Designing a minibinder for a Nudix hydrolase domain

How does a small helical protein grip a surface that mixes acidic and basic side chains with aromatic and oily ones? Hydrophobic patches reward close packing, but polar groups that lose their water need new partners. This is the problem posed by the target, a Nudix hydrolase domain-containing protein from Chloroflexota.

Target sequence: MTIIKEKMFAYITNGGRLLVFSHPLSPEAGIQVPAGSLKPGEDPAEGVMREAFEETGLSGLEMAGYLGEQNLDRTPYGARDEIHHRRFYHLVCPGNPPETWRHYETDPSDGSPGPIPFDFFWVKFPEEVPPLIAEHDFMLVKLKESMDS

Starting binder, 92 residues: QDPEIDYEPRTPEEREQLRLLRRAVRRYQRYRRAMLRELRVVSRGGSPAEKAAAEAENDRAYQAMQALLKDPALIEAAKREFARIKAFLYDR

The predicted pose of the binder on its target:
Amino acid sequence: MTIIKEKMFAYITNGGRLLVFSHPLSPEAGIQVPAGSLKPGEDPAEGVMREAFEETGLSGLEMAGYLGEQNLDRTPYGARDEIHHRRFYHLVCPGNPPETWRHYETDPSDGSPGPIPFDFFWVKFPEEVPPLIAEHDFMLVKLKESMDS
Amino acid sequence: QDPEIDYEPRTPEEREQLRLLRRAVRRYQRYRRAMLRELRVVSRGGSPAEKAAAEAENDRAYQAMQALLKDPALIEAAKREFARIKAFLYDR
């Protein structure tokens, strides 16, 4: 039986910049965008808003749109009968957020003991976007189109 | 910043495993370059033909990367705890 894990990804923008983060205690995890798992019965658009707040600490985020989906088949990689169904959303952070900050995740998705620190920073989009782990960059073209509309 | 593979292999098996891992990183790099080219075409308001060509190139590079990531020999190589490469490629 194939297991579907539902994931939401948040591309959070402010003034032409994209929010990314690094993991100070686990640098090998690379640079990521906020993401999390859907709760049972939860609407995905509400879920991404919840995860974005929980992971970043940013209040007042606004939904700008749904960008699309990706099915990532994890079966060949030892996660037998598993597909990650990813939904990507554009969220807008209004105003003047901090340039950098640390926020702690209290419910890590990998089962690690919490809290786990994340170091957030903005990058000029698209010119300064660093390599992102595990195809977190999959929908950047759609993000650009959303920002331009 | 692509993951660094800085490991001196001691056996023929280790050399082949590192060769496969480095190939996977190079395919990711080609995919990323193709995706960034498409992003630039969209950003400058390219023609429908320019956008379609860039999208097709991005799709080809993505599919080539995905085909390699499904290779059982690569999956086995990743189990040797090259943590930065494994996490970077497989989101684990």

All structures and outcomes here come from computed models of the complex, and none is measured. Each mutant is made from the working design, the best so far, and compared with it.

The first mutant changes K to Q at position 70, in the binder's second helix, where lysine has no steady target contact. Does this strengthen or weaken the complex?

Prediction: It does neither. Glutamine also finds no steady partner, so the charge here probably matters little.

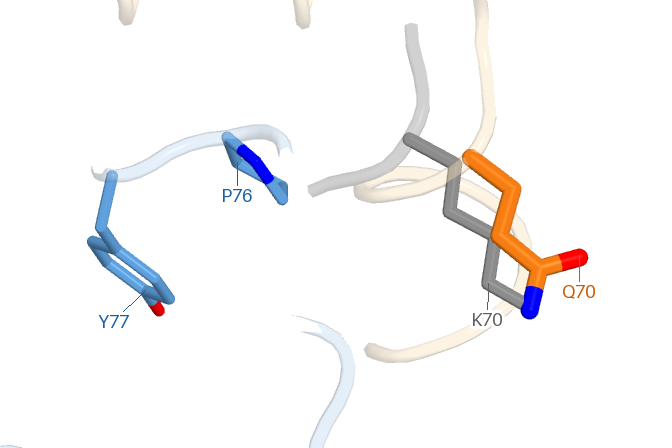
K to Q at position 70 near target P76 and Y77, with the old side chain gray, the new one orange and target residues blue. Dashes in these pictures mark polar contacts in a single prediction; some don't hold up in repeat predictions, and the text doesn't count them.

Binder F88, in the C-terminal loop, makes a backbone-to-backbone hydrogen bond with target A134. Does F to I at position 88 improve complementarity?

Prediction: No, binding is unchanged. Isoleucine only grazes target I133 and A134, while binder L89 gains packing on target Y77, which may compensate.

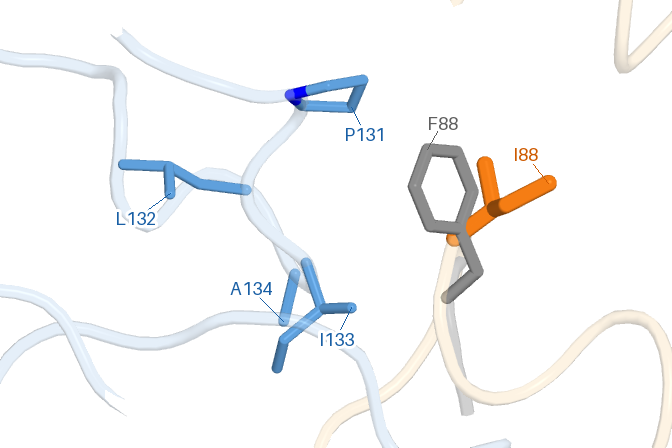
F to I at position 88, with target P131 through A134.

Binder Y62, in the second helix, hydrogen-bonds to target Q70 and E135 and packs against E135 and F138. Can a mutant with Y to I at position 62 out-bind the working design?

Prediction: No, it falls far short. The model no longer places the binder with confidence, so new contacts cannot be read. Isoleucine lacks both ring and hydroxyl, and this mixed polar and aromatic patch probably needs one or both.

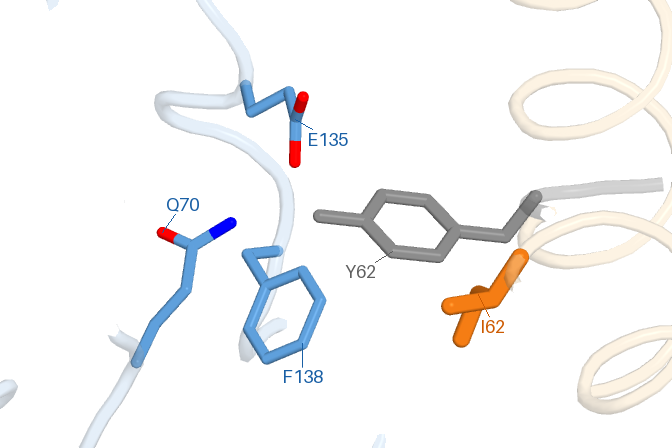
Y to I at position 62, with target Q70, E135 and F138.

In the third helix, binder I75 rests against target P76. Would I to L at position 75 raise or lower binding?

Prediction: Neither, most likely. The pose shifts, but leucine still covers P76, which seems to accept either aliphatic shape.

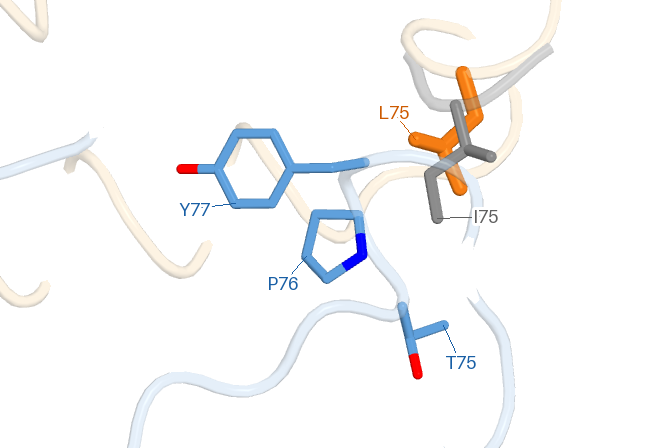
I to L at position 75, with target T75, P76 and Y77.

Binder Q66, in the second helix, hydrogen-bonds to target E135. Does Q to K at position 66 strengthen or weaken the complex?

Prediction: It strengthens it. Lysine forms a salt bridge with E135, the pose shifts, and binder Y90 gains packing on target R74. A positive charge plausibly suits the carboxylate better than a neutral amide does. The working design now carries K66.

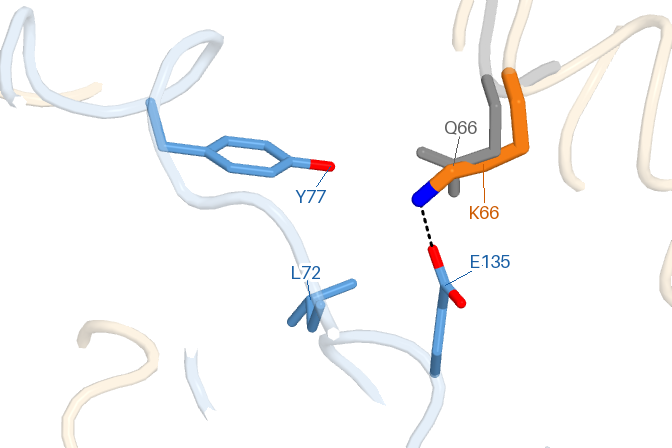
Q to K at position 66, with target L72, Y77 and E135.

Binder L89, in the C-terminal loop, now just brushes target R74. Does L to E at position 89 improve complementarity?

Prediction: Yes, binding improves. Glutamate forms salt bridges with target R74 and R80 and a hydrogen bond to the backbone of target A79. The pose shifts again: binder M65, L69 and I75 gain packing on target E135, Y77 and T75 respectively, while binder Y90 leaves target R74 and Y77. A polar residue probably suits these surroundings better than leucine, though the rearrangement may contribute. E89 joins K66 in the working design.

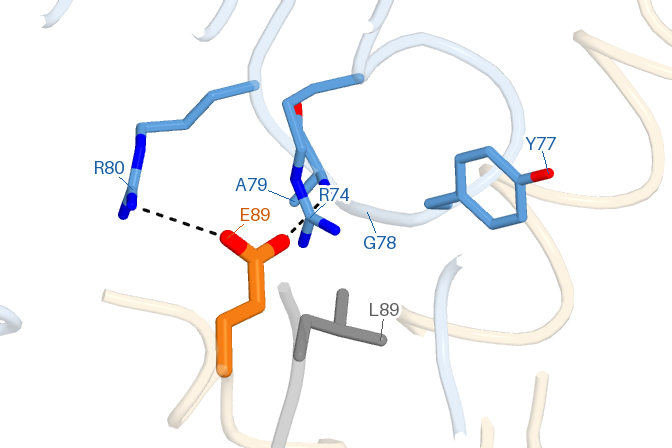
L to E at position 89, with target R74 and Y77 through R80.

In the first helix, binder Y28 packs on target P131 and hydrogen-bonds to target D137 and the backbone of L132. Can a mutant with Y to R at position 28 out-bind the working design?

Prediction: No, it ties. Arginine holds no steady contact, even with acidic D137 nearby, and binder F82 moves from target Y77 to A79. The contacts do not explain why losing tyrosine costs so little.

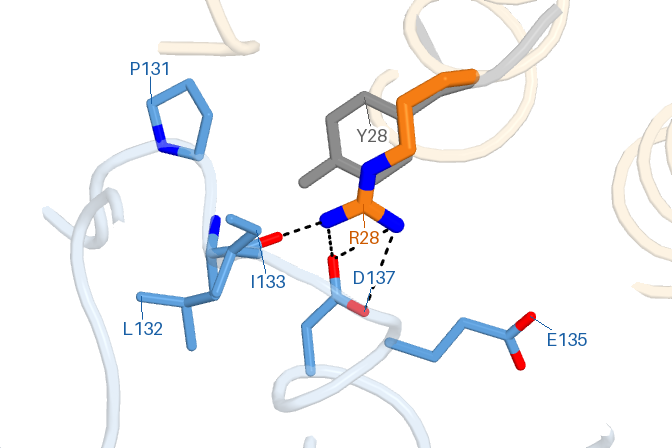
Y to R at position 28, with target P131, L132, I133, E135 and D137.

Binder K86, just past the third helix, has no steady partner on the target. Would K to G at position 86 raise or lower binding?

Prediction: Most likely neither. Glycine hardly reaches target E28. Binder E89 and D91 gain hydrogen bonds to target R80 and K7 respectively, while binder R92 loses packing on target E105 and F118. These changes may cancel.

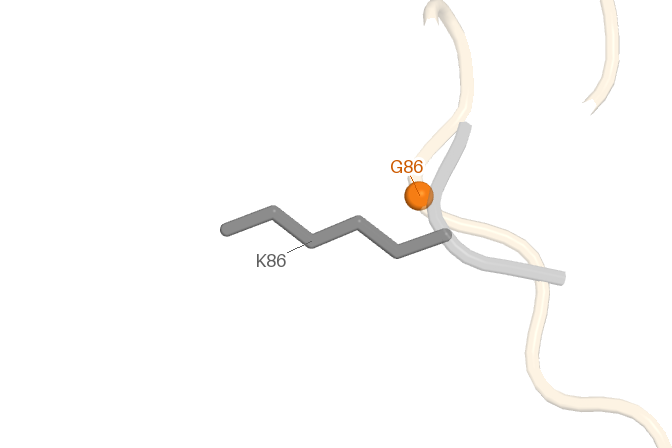
K to G at position 86, with no target residue close enough to draw.

In the current pose, binder F88 lies against target S26. Does F to I at position 88 strengthen or weaken this complex?

Prediction: It does neither. Isoleucine makes glancing contact with target S26, A29 and D110, and binder F82 loses target Y77. The ring at 88 appears dispensable in both backgrounds.

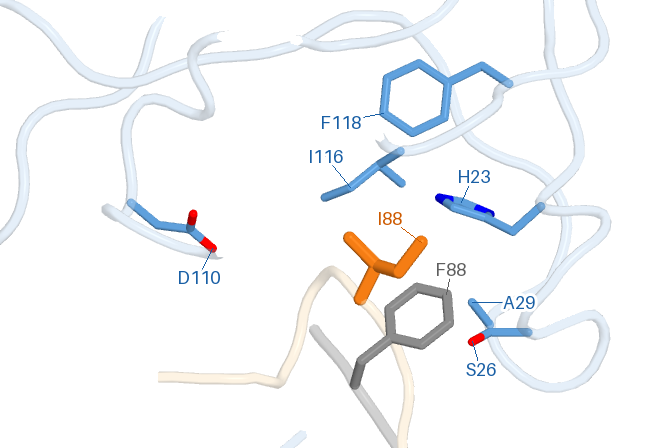
F to I at position 88, with target H23, S26, A29, D110, I116 and F118.

Binder E89 pairs with target R74 and R80 and bonds to the A79 backbone. Does E to S at position 89 improve complementarity?

Prediction: No, binding stays about the same. Serine hydrogen-bonds to target E28 instead, and binder R92 loses its salt bridge to target E55 and its packing on E105. The arginine pairings therefore look optional, and the earlier gain may owe more to replacing leucine with a polar residue.

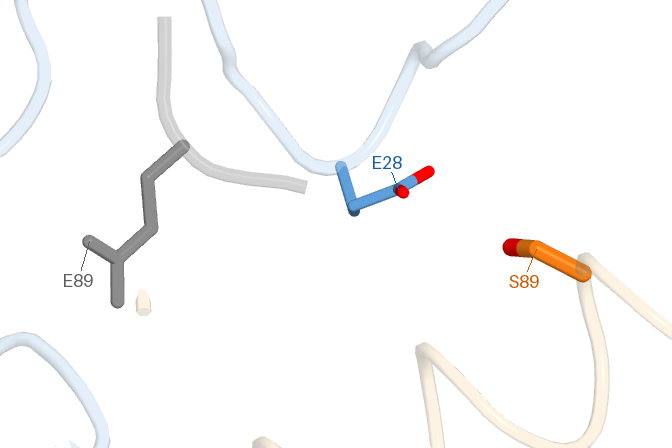
E to S at position 89 near target E28, with the old binder laid onto the new pose.

Binder F82, in the third helix, packs against target Y77 and G78. Can a mutant with F to L at position 82 out-bind the working design?

Prediction: No, the two are level. Leucine only skims target A79, suggesting that the ring's packing adds little.

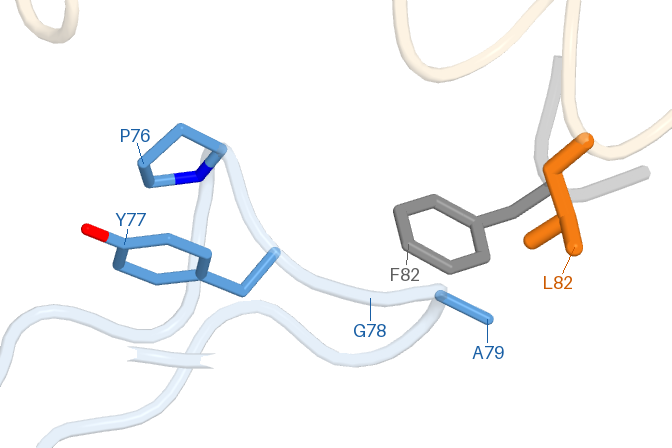
F to L at position 82, with target P76 through A79.

Near the N-terminus, binder D2 makes no lasting target contact. Would D to E at position 2 raise or lower binding?

Prediction: It would likely leave binding unchanged. Glutamate keeps the charge and, despite its extra length, finds no steady partner.

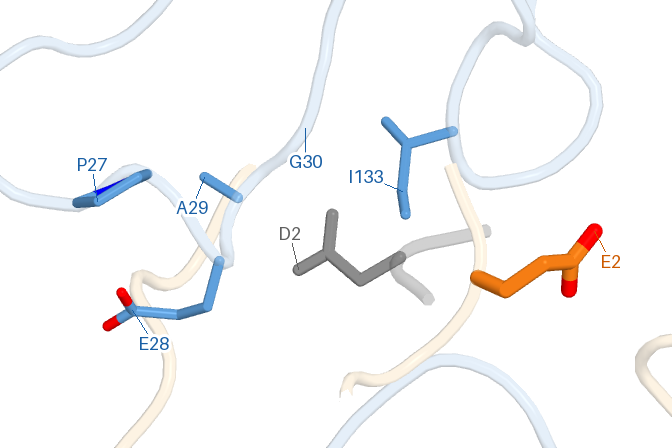
D to E at position 2, with target P27 through G30 and I133.

Binder Y90, in the C-terminal loop, packs among target H23, A29, I116 and F118. Does Y to L at position 90 strengthen or weaken the complex?

Prediction: Neither. Leucine keeps only A29, and binder R92 loses its packing and salt bridge with target E105. The contacts leave this tolerance unexplained.

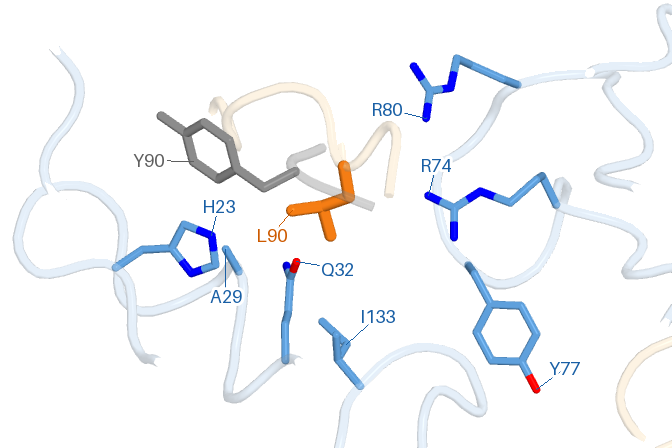
Y to L at position 90, with target H23, A29, Q32, R74, Y77, R80 and I133.

Binder R32, in the first helix, hydrogen-bonds to the backbone of target V129 and P130 and packs on P130 and P131. Does R to S at position 32 improve complementarity?

Prediction: No, binding worsens. Serine scarcely meets target P131 and D137. Binder Y28 trades its bond to target D137 for contacts with A134 and E135, and binder I85 loses target E28. Serine is probably too short to reach the backbone carbonyls or cover the prolines.

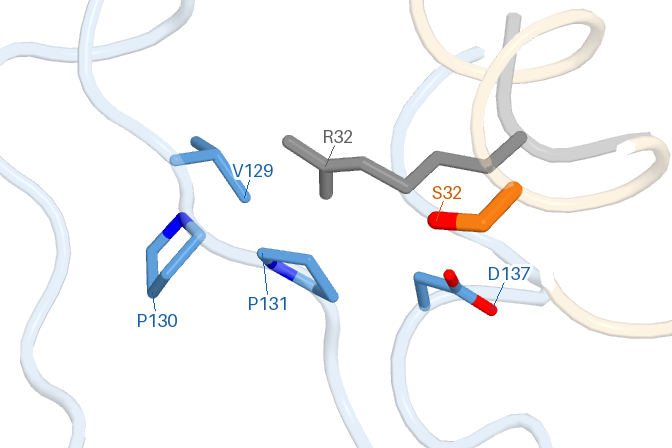
R to S at position 32, with target V129, P130, P131 and D137.

Binder Q1, at the N-terminus, packs on target Y77. Can a mutant with Q to M at position 1 out-bind the working design?

Prediction: No, it ties. Methionine has no steady contact, binder F82 loses target Y77, and binder R92 loses target E105. These contacts seem to carry little weight.

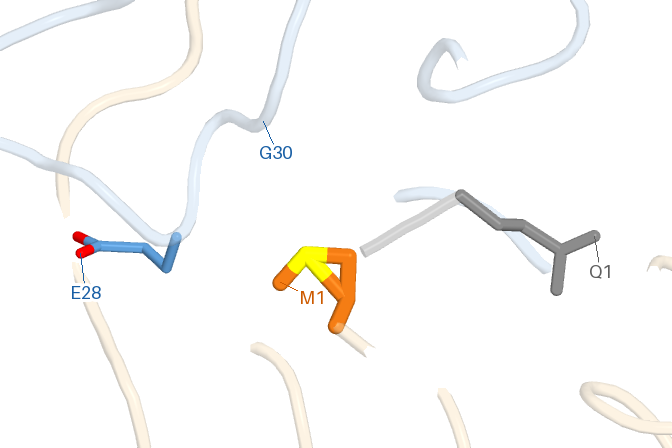
Q to M at position 1 near target E28 and G30, with the old binder laid onto the new pose.

The best design overall carries two mutations, Q to K at position 66 and L to E at position 89. Its interface is modelled with confidence, and it is predicted to bind far better than the starting binder.

Final sequence: QDPEIDYEPRTPEEREQLRLLRRAVRRYQRYRRAMLRELRVVSRGGSPAEKAAAEAENDRAYQAMKALLKDPALIEAAKREFARIKAFEYDR

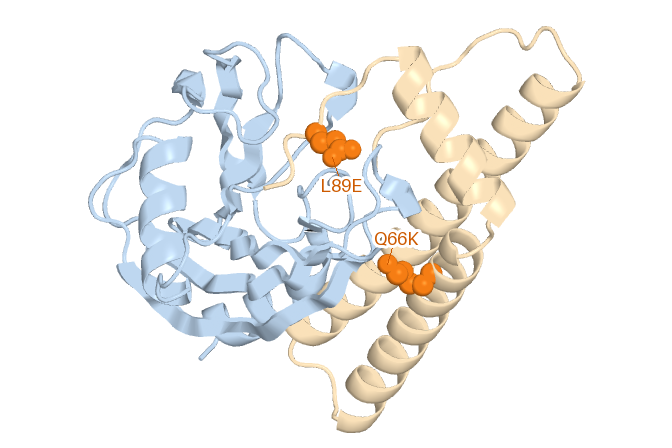
The whole final complex, with the target pale blue, the binder pale orange and side chains that differ from the start as orange spheres.

What does this target want from a binder? The predictions favor tyrosine at binder position 62, against target Q70, E135 and F138, and a positive side chain at 66 to pair with E135. They favor a long hydrogen-bond donor such as arginine at 32, along target V129 to P131, and a polar residue at 89, where glutamate and serine do about equally well. Binder M35 and L39 pack around target L140 in the starting and final models, but their importance is untested.

The predictions argue against isoleucine at 62, serine at 32 and leucine at 89. Binder positions 1, 2, 28, 70, 75, 82, 86, 88 and 90 each tolerate the one substitution tried, so a visible contact need not be one that predicted binding depends on.